Student: What is the target, and where does the binder sit?

Tutor: It is a globin domain-containing protein from Rhabditida nematodes, possibly just one domain. The site is mostly helical, mixing hydrophobic patches with charged side chains. All structures and binding effects here are computed, and none has been measured.

Student: The target sequence is: MASRVEISHLCKQSLESAKVGTGPTELQNGTDFYKYMFGNYPDLRVYFKGAQTFTPEDVQKSDRFQKQGQRILLACHILANTFSDEMTFKAYARETVNRHRQFKMDPALWHAFFTVFAFFTVFVGYLSTKTQLDDTMKKAWADLGKEFGDECLDHLKNLGLPH

The starting minibinder, of 75 residues, is: MTLEEMAKEIEKALKRGLKELGKSNDAVEQLFIIDRFIKILNAAPESLREPIREVLTELFRRHDRQFFPDDAPFQ

Backbone model:
């Protein structure tokens, strides 16, 4: 069973081929994530108002998804880097819930997002297009994703929100 | 470097980063500043970590409020 430090290291290592930044290559890494999602998981487009029928080509041309890709990829880097310190990792998870608590969303969509871990399944698939992920790196992201989702769900319960 | 000297350097870095974050209007720039604090946390001895955690938690909250006031899903 991998330790928190080992999981953090493995997740950080897997991200070496998906660097975040403001240069063209780094911006493309973020855009590539949403291209991968919309191409391989088109049903998830329902969560993106104004883009529910976007193709990967529409994503490539979109300033919105270039910026969103940058933000989501940086969030994944933060998750990997904080996982070694449990209290900080969980604080970030709880703030993610706090950020989204104002959505007027169907409670089932909230539940699917946080408890089914669809995001991390998509993210691991995306990383596999950038580099070869071995089973230990895939398991590290799965373990991190489970802890992230469990903390989000626990926080929703503590706030009295749909879970 | 002594533990006392290290604590002073950490305090200076946190104060400088908070000032930079307060002047920043760019979400990605702010996340890089937060990442710098995470690196400071991970390098710090356990006895110095709790104040850094408190700052990081507040920064997570401030950043989210500034850039996601009308939150979209998955952000």
């Amino acid at each position: 069973m991998a330790s928190r430090v080992e999981i953090s290291h493995l997740c950080k290592q897997s991200l070496e081929s998906a660097k975040v930044g403001t240069g063209p290559t780094e911006l493309q890494n973020g855009t590539d994530f949403y291209k991968y999602m919309f191409g391989n998981y088109p049903d998830l487009r329902v969560y993106f108002k104004g883009a529910q029928t976007f193709t990967p080509e529409d994503v490539q041309k979109s300033d919105r998804f270039q910026k969103q890709g940058q933000r989501i990829l940086l969030a994944c880097h933060i998750l990997a880097n904080t996982f070694s310190d449990e209290m900080t990792f969980k604080a970030y998870a709880r703030e993610t819930v706090n950020r989204h608590r104002q959505f007027k969303m169907d409670p089932a969509l909230w539940h699917a997002f946080f408890t089914v871990f669809a995001f991390f399944t998509v993210f691991v698939g995306y990383l596999s297009t950038k580099t070869q992920l071995d089973d230990t790196m895939k398991k590290a992201w799965a373990d991190l994703g489970k802890e992230f989702g469990d903390e989000c769900l626990d926080h929703l319960k503590n706030l009295g929100l749909p879970h | 470097m002594t533990l006392e000297e290290m604590a002073k350097e950490i305090e200076k870095a946190l104060k400088r980063g908070l000032k930079e974050l307060g002047k920043s209007n760019d979400a990605v720039e702010q996340l890089f500043i937060i990442d710098r604090f995470i690196k400071i946390l991970n390098a710090a001895p356990e006895s110095l970590r709790e104040p850094i955690r408190e700052v990081l938690t507040e920064l997570f909250r401030r950043h989210d409020r500034q850039f996601f006031p009308d939150d979209a899903p998955f952000q």

Binder Leu41 touches target Asp85 and Thr88, while binder Asp71 touches Arg99, His100 and Phe103. Would ordering Leu41→Lys with Asp71→Thr give me a better binder?

Tutor: No, a far worse one is predicted. The model cannot place this candidate reliably, so no contacts explain the loss. The start remains the current lead.

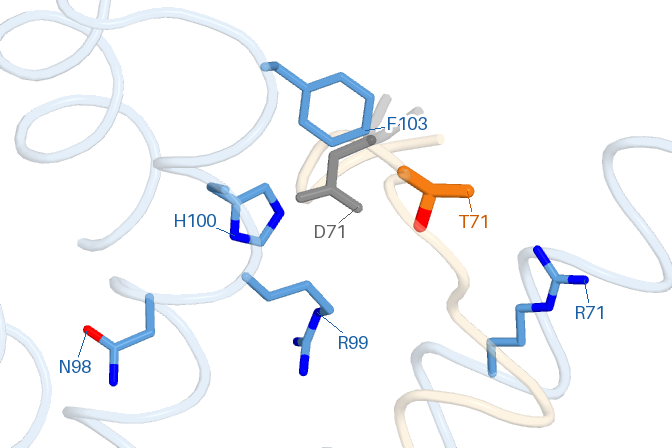
Asp71→Thr, old side chain gray and new orange, with target residues including Arg99, His100 and Phe103 in blue. In every panel, a dashed line is a polar contact in that particular model; the text goes by what most predictions agree on, which may be fewer bonds.

Student: Asp64, in binder helix 3, pairs with target Arg99 but lies near Glu95; loop residue Asp70 has no steady partner. Do Asp64→Ile and Asp70→Phe tighten or loosen the modelled complex?

Tutor: They tighten it greatly, making this the current lead. In a shifted pose, Ile64 meets target Tyr92, and Phe70 nestles among Met37, Leu44, Tyr47, Phe48 and Thr115. Hydrophobic burial and reduced repulsion probably help, though neither substitution is isolated.

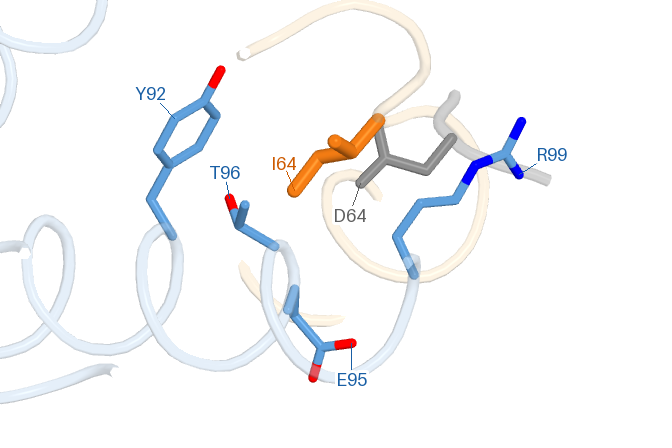
Asp64→Ile with target Tyr92, Glu95, Thr96 and Arg99.

Student: Ile38, in binder helix 2, contacts target Ile78, Asn81 and Thr82; loop residue Pro73 contacts Tyr47. What do Ile38→Leu and Pro73→Phe do to affinity?

Tutor: They lower predicted affinity sharply. Phe73 adds target Phe48, but Leu38 loses Ile78, the pose shifts, and binder Arg49 loses its salt bridge to Asp85. The new shapes may disturb how the helices sit.

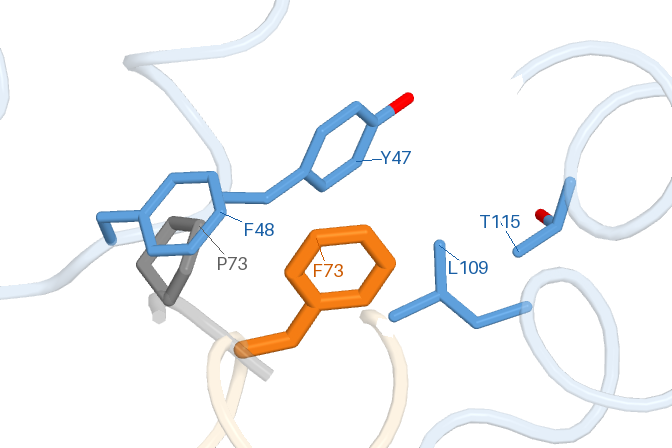
Pro73→Phe with target Tyr47 and Phe48, the old binder overlaid on the new pose.

Student: In the binder's loop, Phe68 touches target Thr96 and His100; Pro69 touches Ile72 and Phe119, its backbone hydrogen-bonding to Tyr34. Would Phe68→Leu with Pro69→Val be a better binder?

Tutor: No, it is predicted to be worse. Leu68 reaches target Arg99 and Phe103, and Val69 meets Ile72, His100 and Phe114. New backbone hydrogen bonds form, but the Tyr34 bond goes. Perhaps proline's rigidity matters at 69.

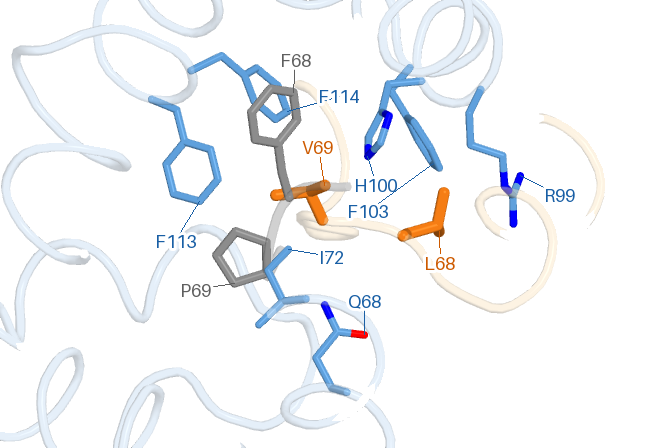
Phe68→Leu and Pro69→Val with target Ile72, Arg99, His100 and Phe103.

Student: Binder Thr57 rests against target Ala91. Does Thr57→Val, with Pro69→Met at that same proline, tighten or loosen the complex?

Tutor: It loosens the modelled complex. Val57 only grazes target Ala91 and Glu95, and Met69 moves to Met37 and Leu44 without the Tyr34 bond. Again, the proline may be shaping the loop.

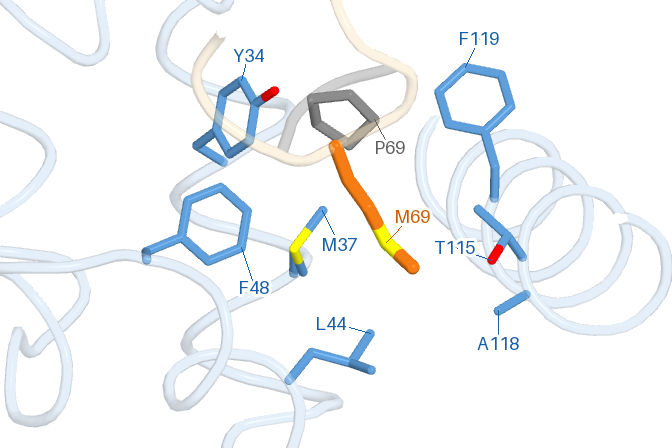
Pro69→Met with target Tyr34, Met37 and Leu44.

Student: Binder Phe60 lies across target Thr88, Ala91, Tyr92 and Glu95, and terminal Gln75 touches Phe103. What do Phe60→Asn and Gln75→His do to affinity?

Tutor: Predicted affinity holds steady, so the current lead stays. Asn60 keeps only target Tyr92, and His75 makes glancing contacts. The pose shifts, and new contacts, such as binder Ile34 against Ile78, may compensate.

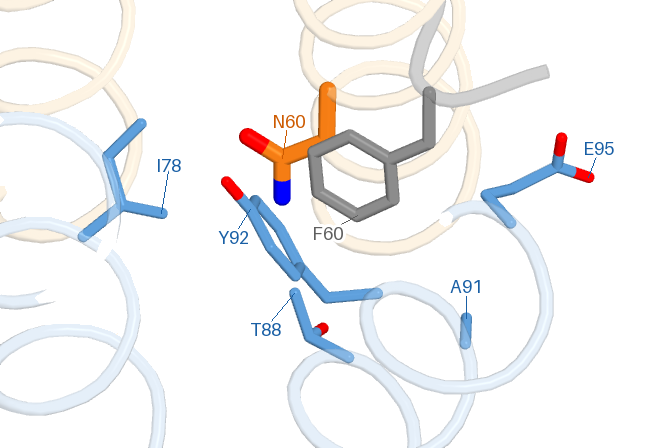
Phe60→Asn with target Thr88, Ala91, Tyr92 and Glu95.

Student: On binder helix 2, Ala27 grazes target Arg71, and Asn42 hydrogen-bonds to Ser84 and the Asn81 backbone. Would ordering Ala27→Trp with Asn42→Tyr improve my binder?

Tutor: No, the prediction is far worse. Trp27 reaches target Leu74, while Tyr42 keeps Ser84 and bonds to the Asp85 backbone. Binder positions 35 and 42 both lose their Asn81 bonds, suggesting that the added bulk disrupts a close polar fit.

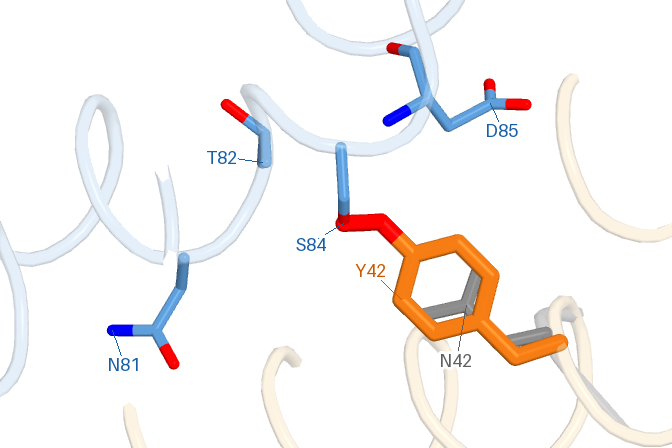
Asn42→Tyr with target Asn81, Ser84 and Asp85, the old binder overlaid on the new pose.

Student: Binder Arg65 sits near the like-charged target Arg99, and Phe68 touches Thr96 and His100. Do Arg65→Glu and Phe68→Pro tighten or loosen things?

Tutor: The modelled complex tightens greatly, and this becomes the current lead. Pro68 lies against target Arg99, which Glu65 only brushes. The pose shifts, leaving binder Phe70 among Ile72, Phe114 and Phe119. A stiffer loop or less repulsion could be responsible.

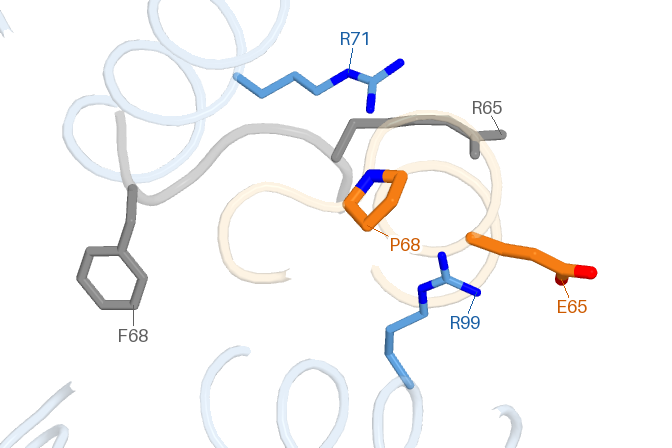
Arg65→Glu and Phe68→Pro with target Arg71 and Arg99, the old binder overlaid on the new pose.

Student: Binder Gln66 skims target Arg71, and Phe67 leans on it. What do Gln66→Arg and Phe67→His do to affinity?

Tutor: Nothing meaningful is predicted. Arg66 makes a backbone hydrogen bond to that arginine, and His67 preserves the packing, so either ring seems adequate.

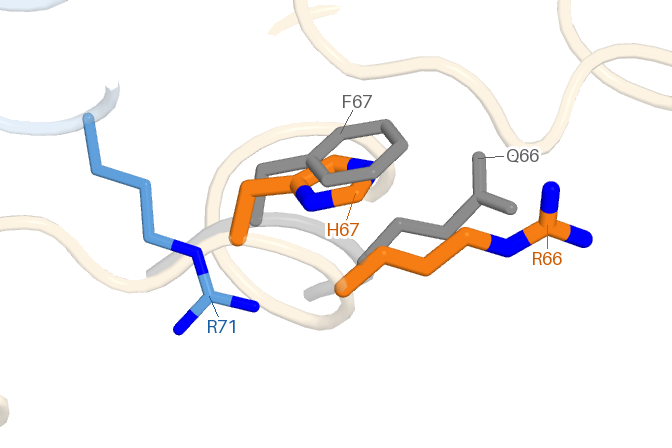
Gln66→Arg and Phe67→His with target Arg71.

Student: Binder Arg53 forms a salt bridge with target Asp85 and touches Met87; Arg61 touches Glu95. Would Arg53→Tyr with Arg61→Val be a better order?

Tutor: No, it is expected to bind far worse. Val61 retains target Glu95, and Tyr53 meets Met87 and Thr88, but the Asp85 salt bridges from binder positions 49 and 53 both vanish. That lost charge pairing is the likely cost.

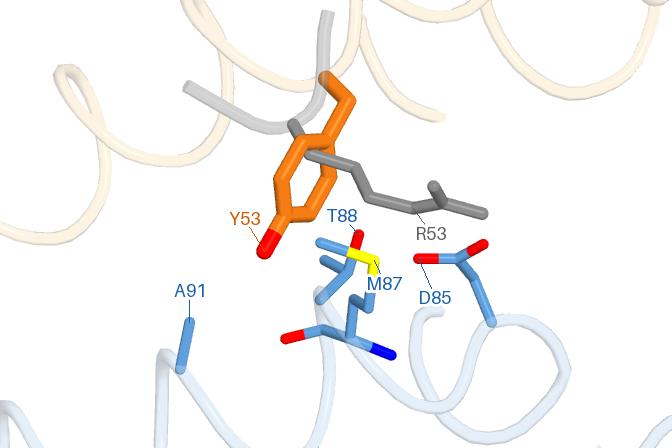
Arg53→Tyr with target Asp85, Met87 and Thr88.

Student: Binder Phe70 is surrounded by target Ile72, Ala75, Thr96, His100, Phe114 and Phe119. Binder Ala72 touches Phe48 and Gln68, with a backbone bond to Arg64. Do Phe70→Thr and Ala72→Phe tighten or loosen the complex?

Tutor: They loosen it greatly in the model. Phe72 finds target Leu44, Tyr47, Phe48 and Phe119, but Thr70 hardly engages anything. A ring at 72 apparently cannot replace the one filling the pocket.

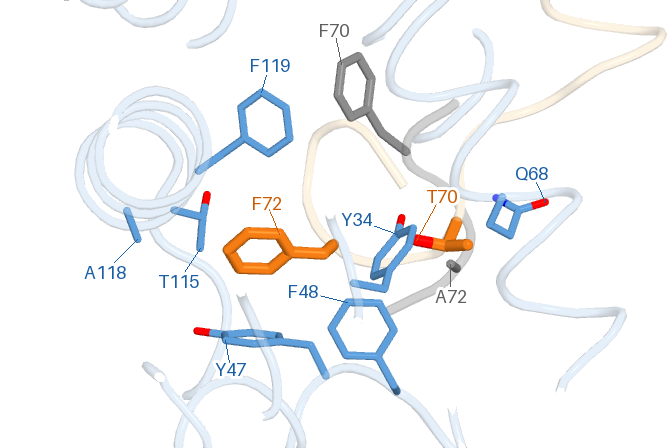
Phe70→Thr and Ala72→Phe with target Tyr34, Tyr47, Phe48 and Phe119.

Student: Binder Arg49 pairs with target Asp85, and Pro73 touches Phe48 and Phe113. What do Arg49→Lys and Pro73→Tyr do to affinity?

Tutor: Computed affinity is about the same. Lys49 has no stable partner, while Tyr73 adds target Met37 and a hydrogen bond to Tyr34. Gain and loss may cancel, or both may be small.

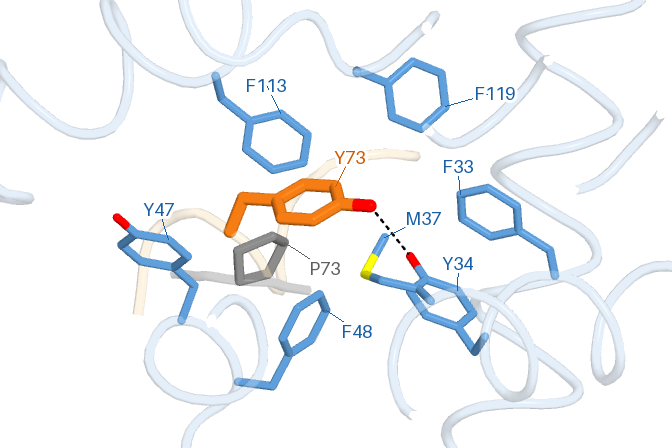
Pro73→Tyr with target Tyr34, Met37, Phe48 and Phe113.

Student: Suppose Arg49→Lys, at that salt bridge, comes instead with Phe70→Leu in the hydrophobic pocket. Is that a better binder?

Tutor: No, a worse one is predicted. Lys49 barely reaches target Asp85, and Leu70 only grazes Gln68 and Ile72. Since the previous candidate tolerated lysine, the likelier problem is that leucine fills the pocket poorly.

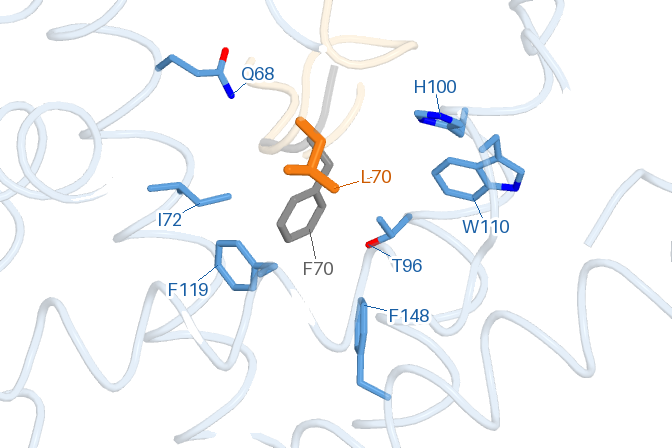
Phe70→Leu with target Gln68, Ile72, His100 and Phe119.

Student: With binder Arg49 on target Asp85 and Arg61 on Glu95, do Arg49→Asp and Arg61→Met tighten or loosen the complex?

Tutor: The modelled complex is much looser. Asp49 makes no lasting contact, and Met61 scarcely meets target Glu95. Removing two positive charges and adding a negative one probably suits this acidic surface badly.

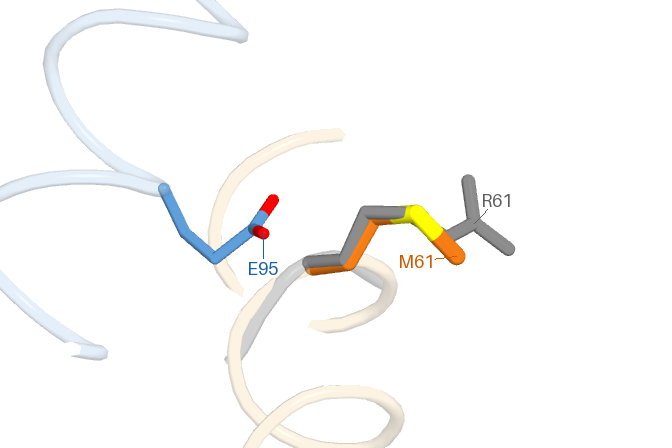
Arg61→Met with target Glu95.

Student: Binder Leu56 lightly contacts target Thr88. What does Leu56→Arg do to affinity, together with Arg61→Pro opposite target Glu95?

Tutor: Predicted affinity falls steeply. Arg56 meets target Met87 and Thr88, but Pro61 only brushes Arg99, and binder Arg53 loses its salt bridge. Proline lacks the backbone hydrogen a helix needs, so it may distort helix 3.

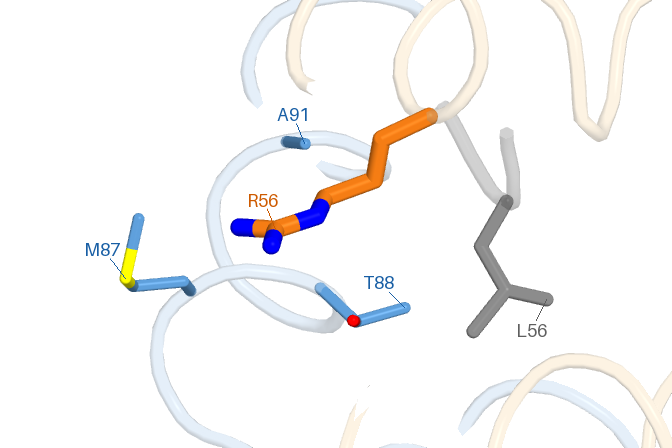
Leu56→Arg with target Met87, Thr88 and Ala91.

Student: Binder Leu31 touches target Leu74, His77 and Ile78; binder Asp71 now pairs with Arg99 and hydrogen-bonds to His100. Would ordering Leu31→Phe with Asp71→Ala give me a better binder?

Tutor: Yes, a better one by prediction, and it becomes the current lead. Phe31 keeps those neighbours and adds target Val20. Ala71 trades its polar bonds for contact with Phe103, while binder Glu65 engages Arg99. Broader hydrophobic packing plausibly helps, though the credit cannot be divided.

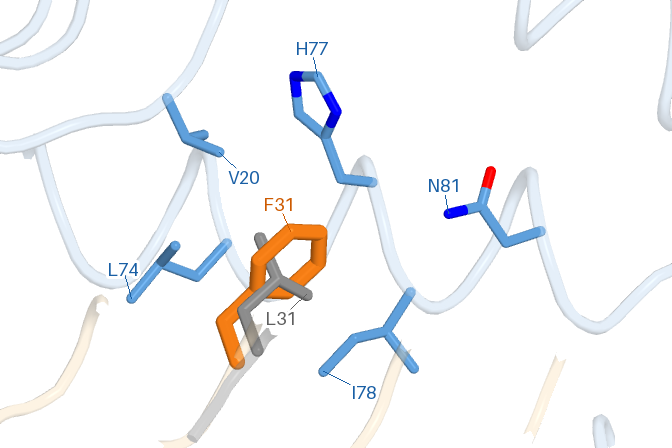
Leu31→Phe with target Val20, Leu74, His77 and Ile78.

Student: Binder Ile64 contacts target Tyr92, Glu95, Thr96 and Arg99; Gln75 bonds to Gln68 and touches Phe103. Do Ile64→Met and Gln75→Val tighten or loosen the complex?

Tutor: Neither, in the model. Met64 keeps the same partners and adds a backbone bond to target Arg99, while Val75 rests against Gln68. Position 64 seems to accept either hydrophobic shape.

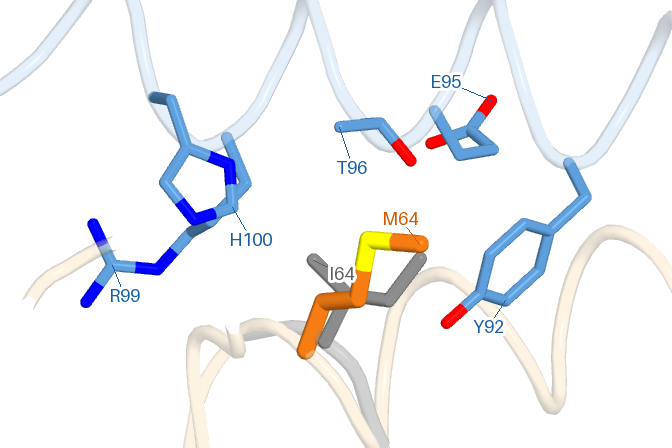
Ile64→Met with target Tyr92, Glu95, Thr96 and Arg99.

Student: Binder Arg61 touches target Glu95, and Glu65 holds Arg99 through packing, a salt bridge and a backbone bond. What do Arg61→Tyr and Glu65→Lys do to affinity?

Tutor: Predicted affinity hardly moves. Tyr61 just skims target Glu95, and Lys65 keeps the packing and backbone bond. The salt bridge therefore looks dispensable, hinting that Pro68 mattered more than charge in the earlier pair.

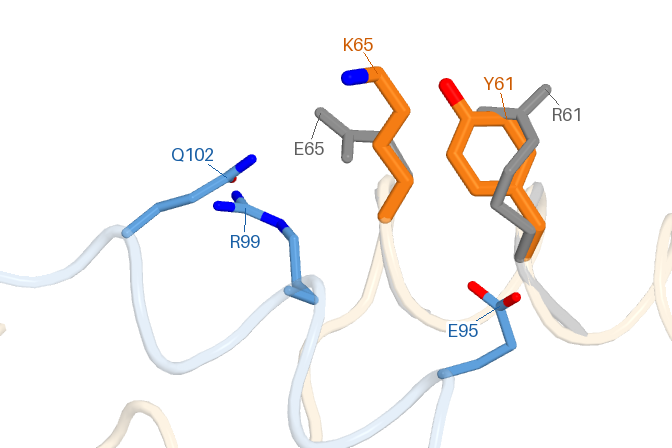
Arg61→Tyr and Glu65→Lys with target Glu95, Arg99 and Gln102.

Student: Which candidate comes out best overall?

Tutor: The one carrying Leu31→Phe, Asp64→Ile, Arg65→Glu, Phe68→Pro, Asp70→Phe and Asp71→Ala. It is predicted to bind far better than the start, with a confidently modelled interface.

Its sequence is: MTLEEMAKEIEKALKRGLKELGKSNDAVEQFFIIDRFIKILNAAPESLREPIREVLTELFRRHIEQFPPFAAPFQ

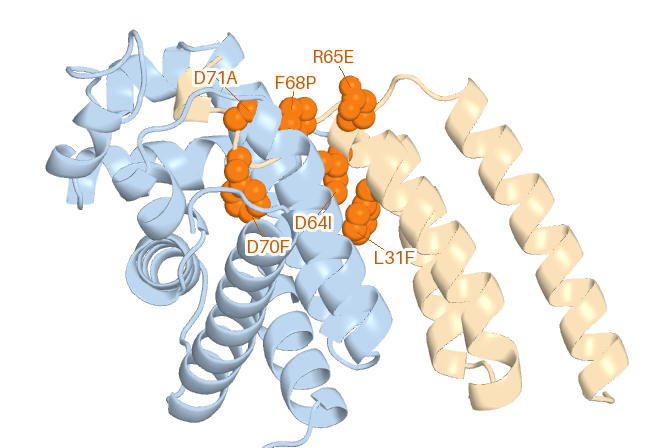
The final complex, target pale blue and binder pale orange, with side chains that differ from the start as orange spheres.

Student: So what does this target want from a binder?

Tutor: The predictions favor hydrophobic anchors, although paired substitutions leave each one's share uncertain. Binder Phe70 fills the pocket around target Ile72, Phe114 and Phe119, Phe31 covers Val20 and Leu74, and isoleucine or methionine at 64 lies against Tyr92. Prolines at 68 and 69 appear to support the binder's loop.

They also favor keeping binder Ile38, the hydrogen bonds from Asp35 and Asn42 around target Asn81, and positive side chains at 49 and 53 facing Asp85. Binder positions 60, 65, 66, 67 and 75 look more forgiving. They argue against shrinking Phe70, putting an acid at 49, adding bulky rings at 27 and 42 together, or placing proline within helix 3.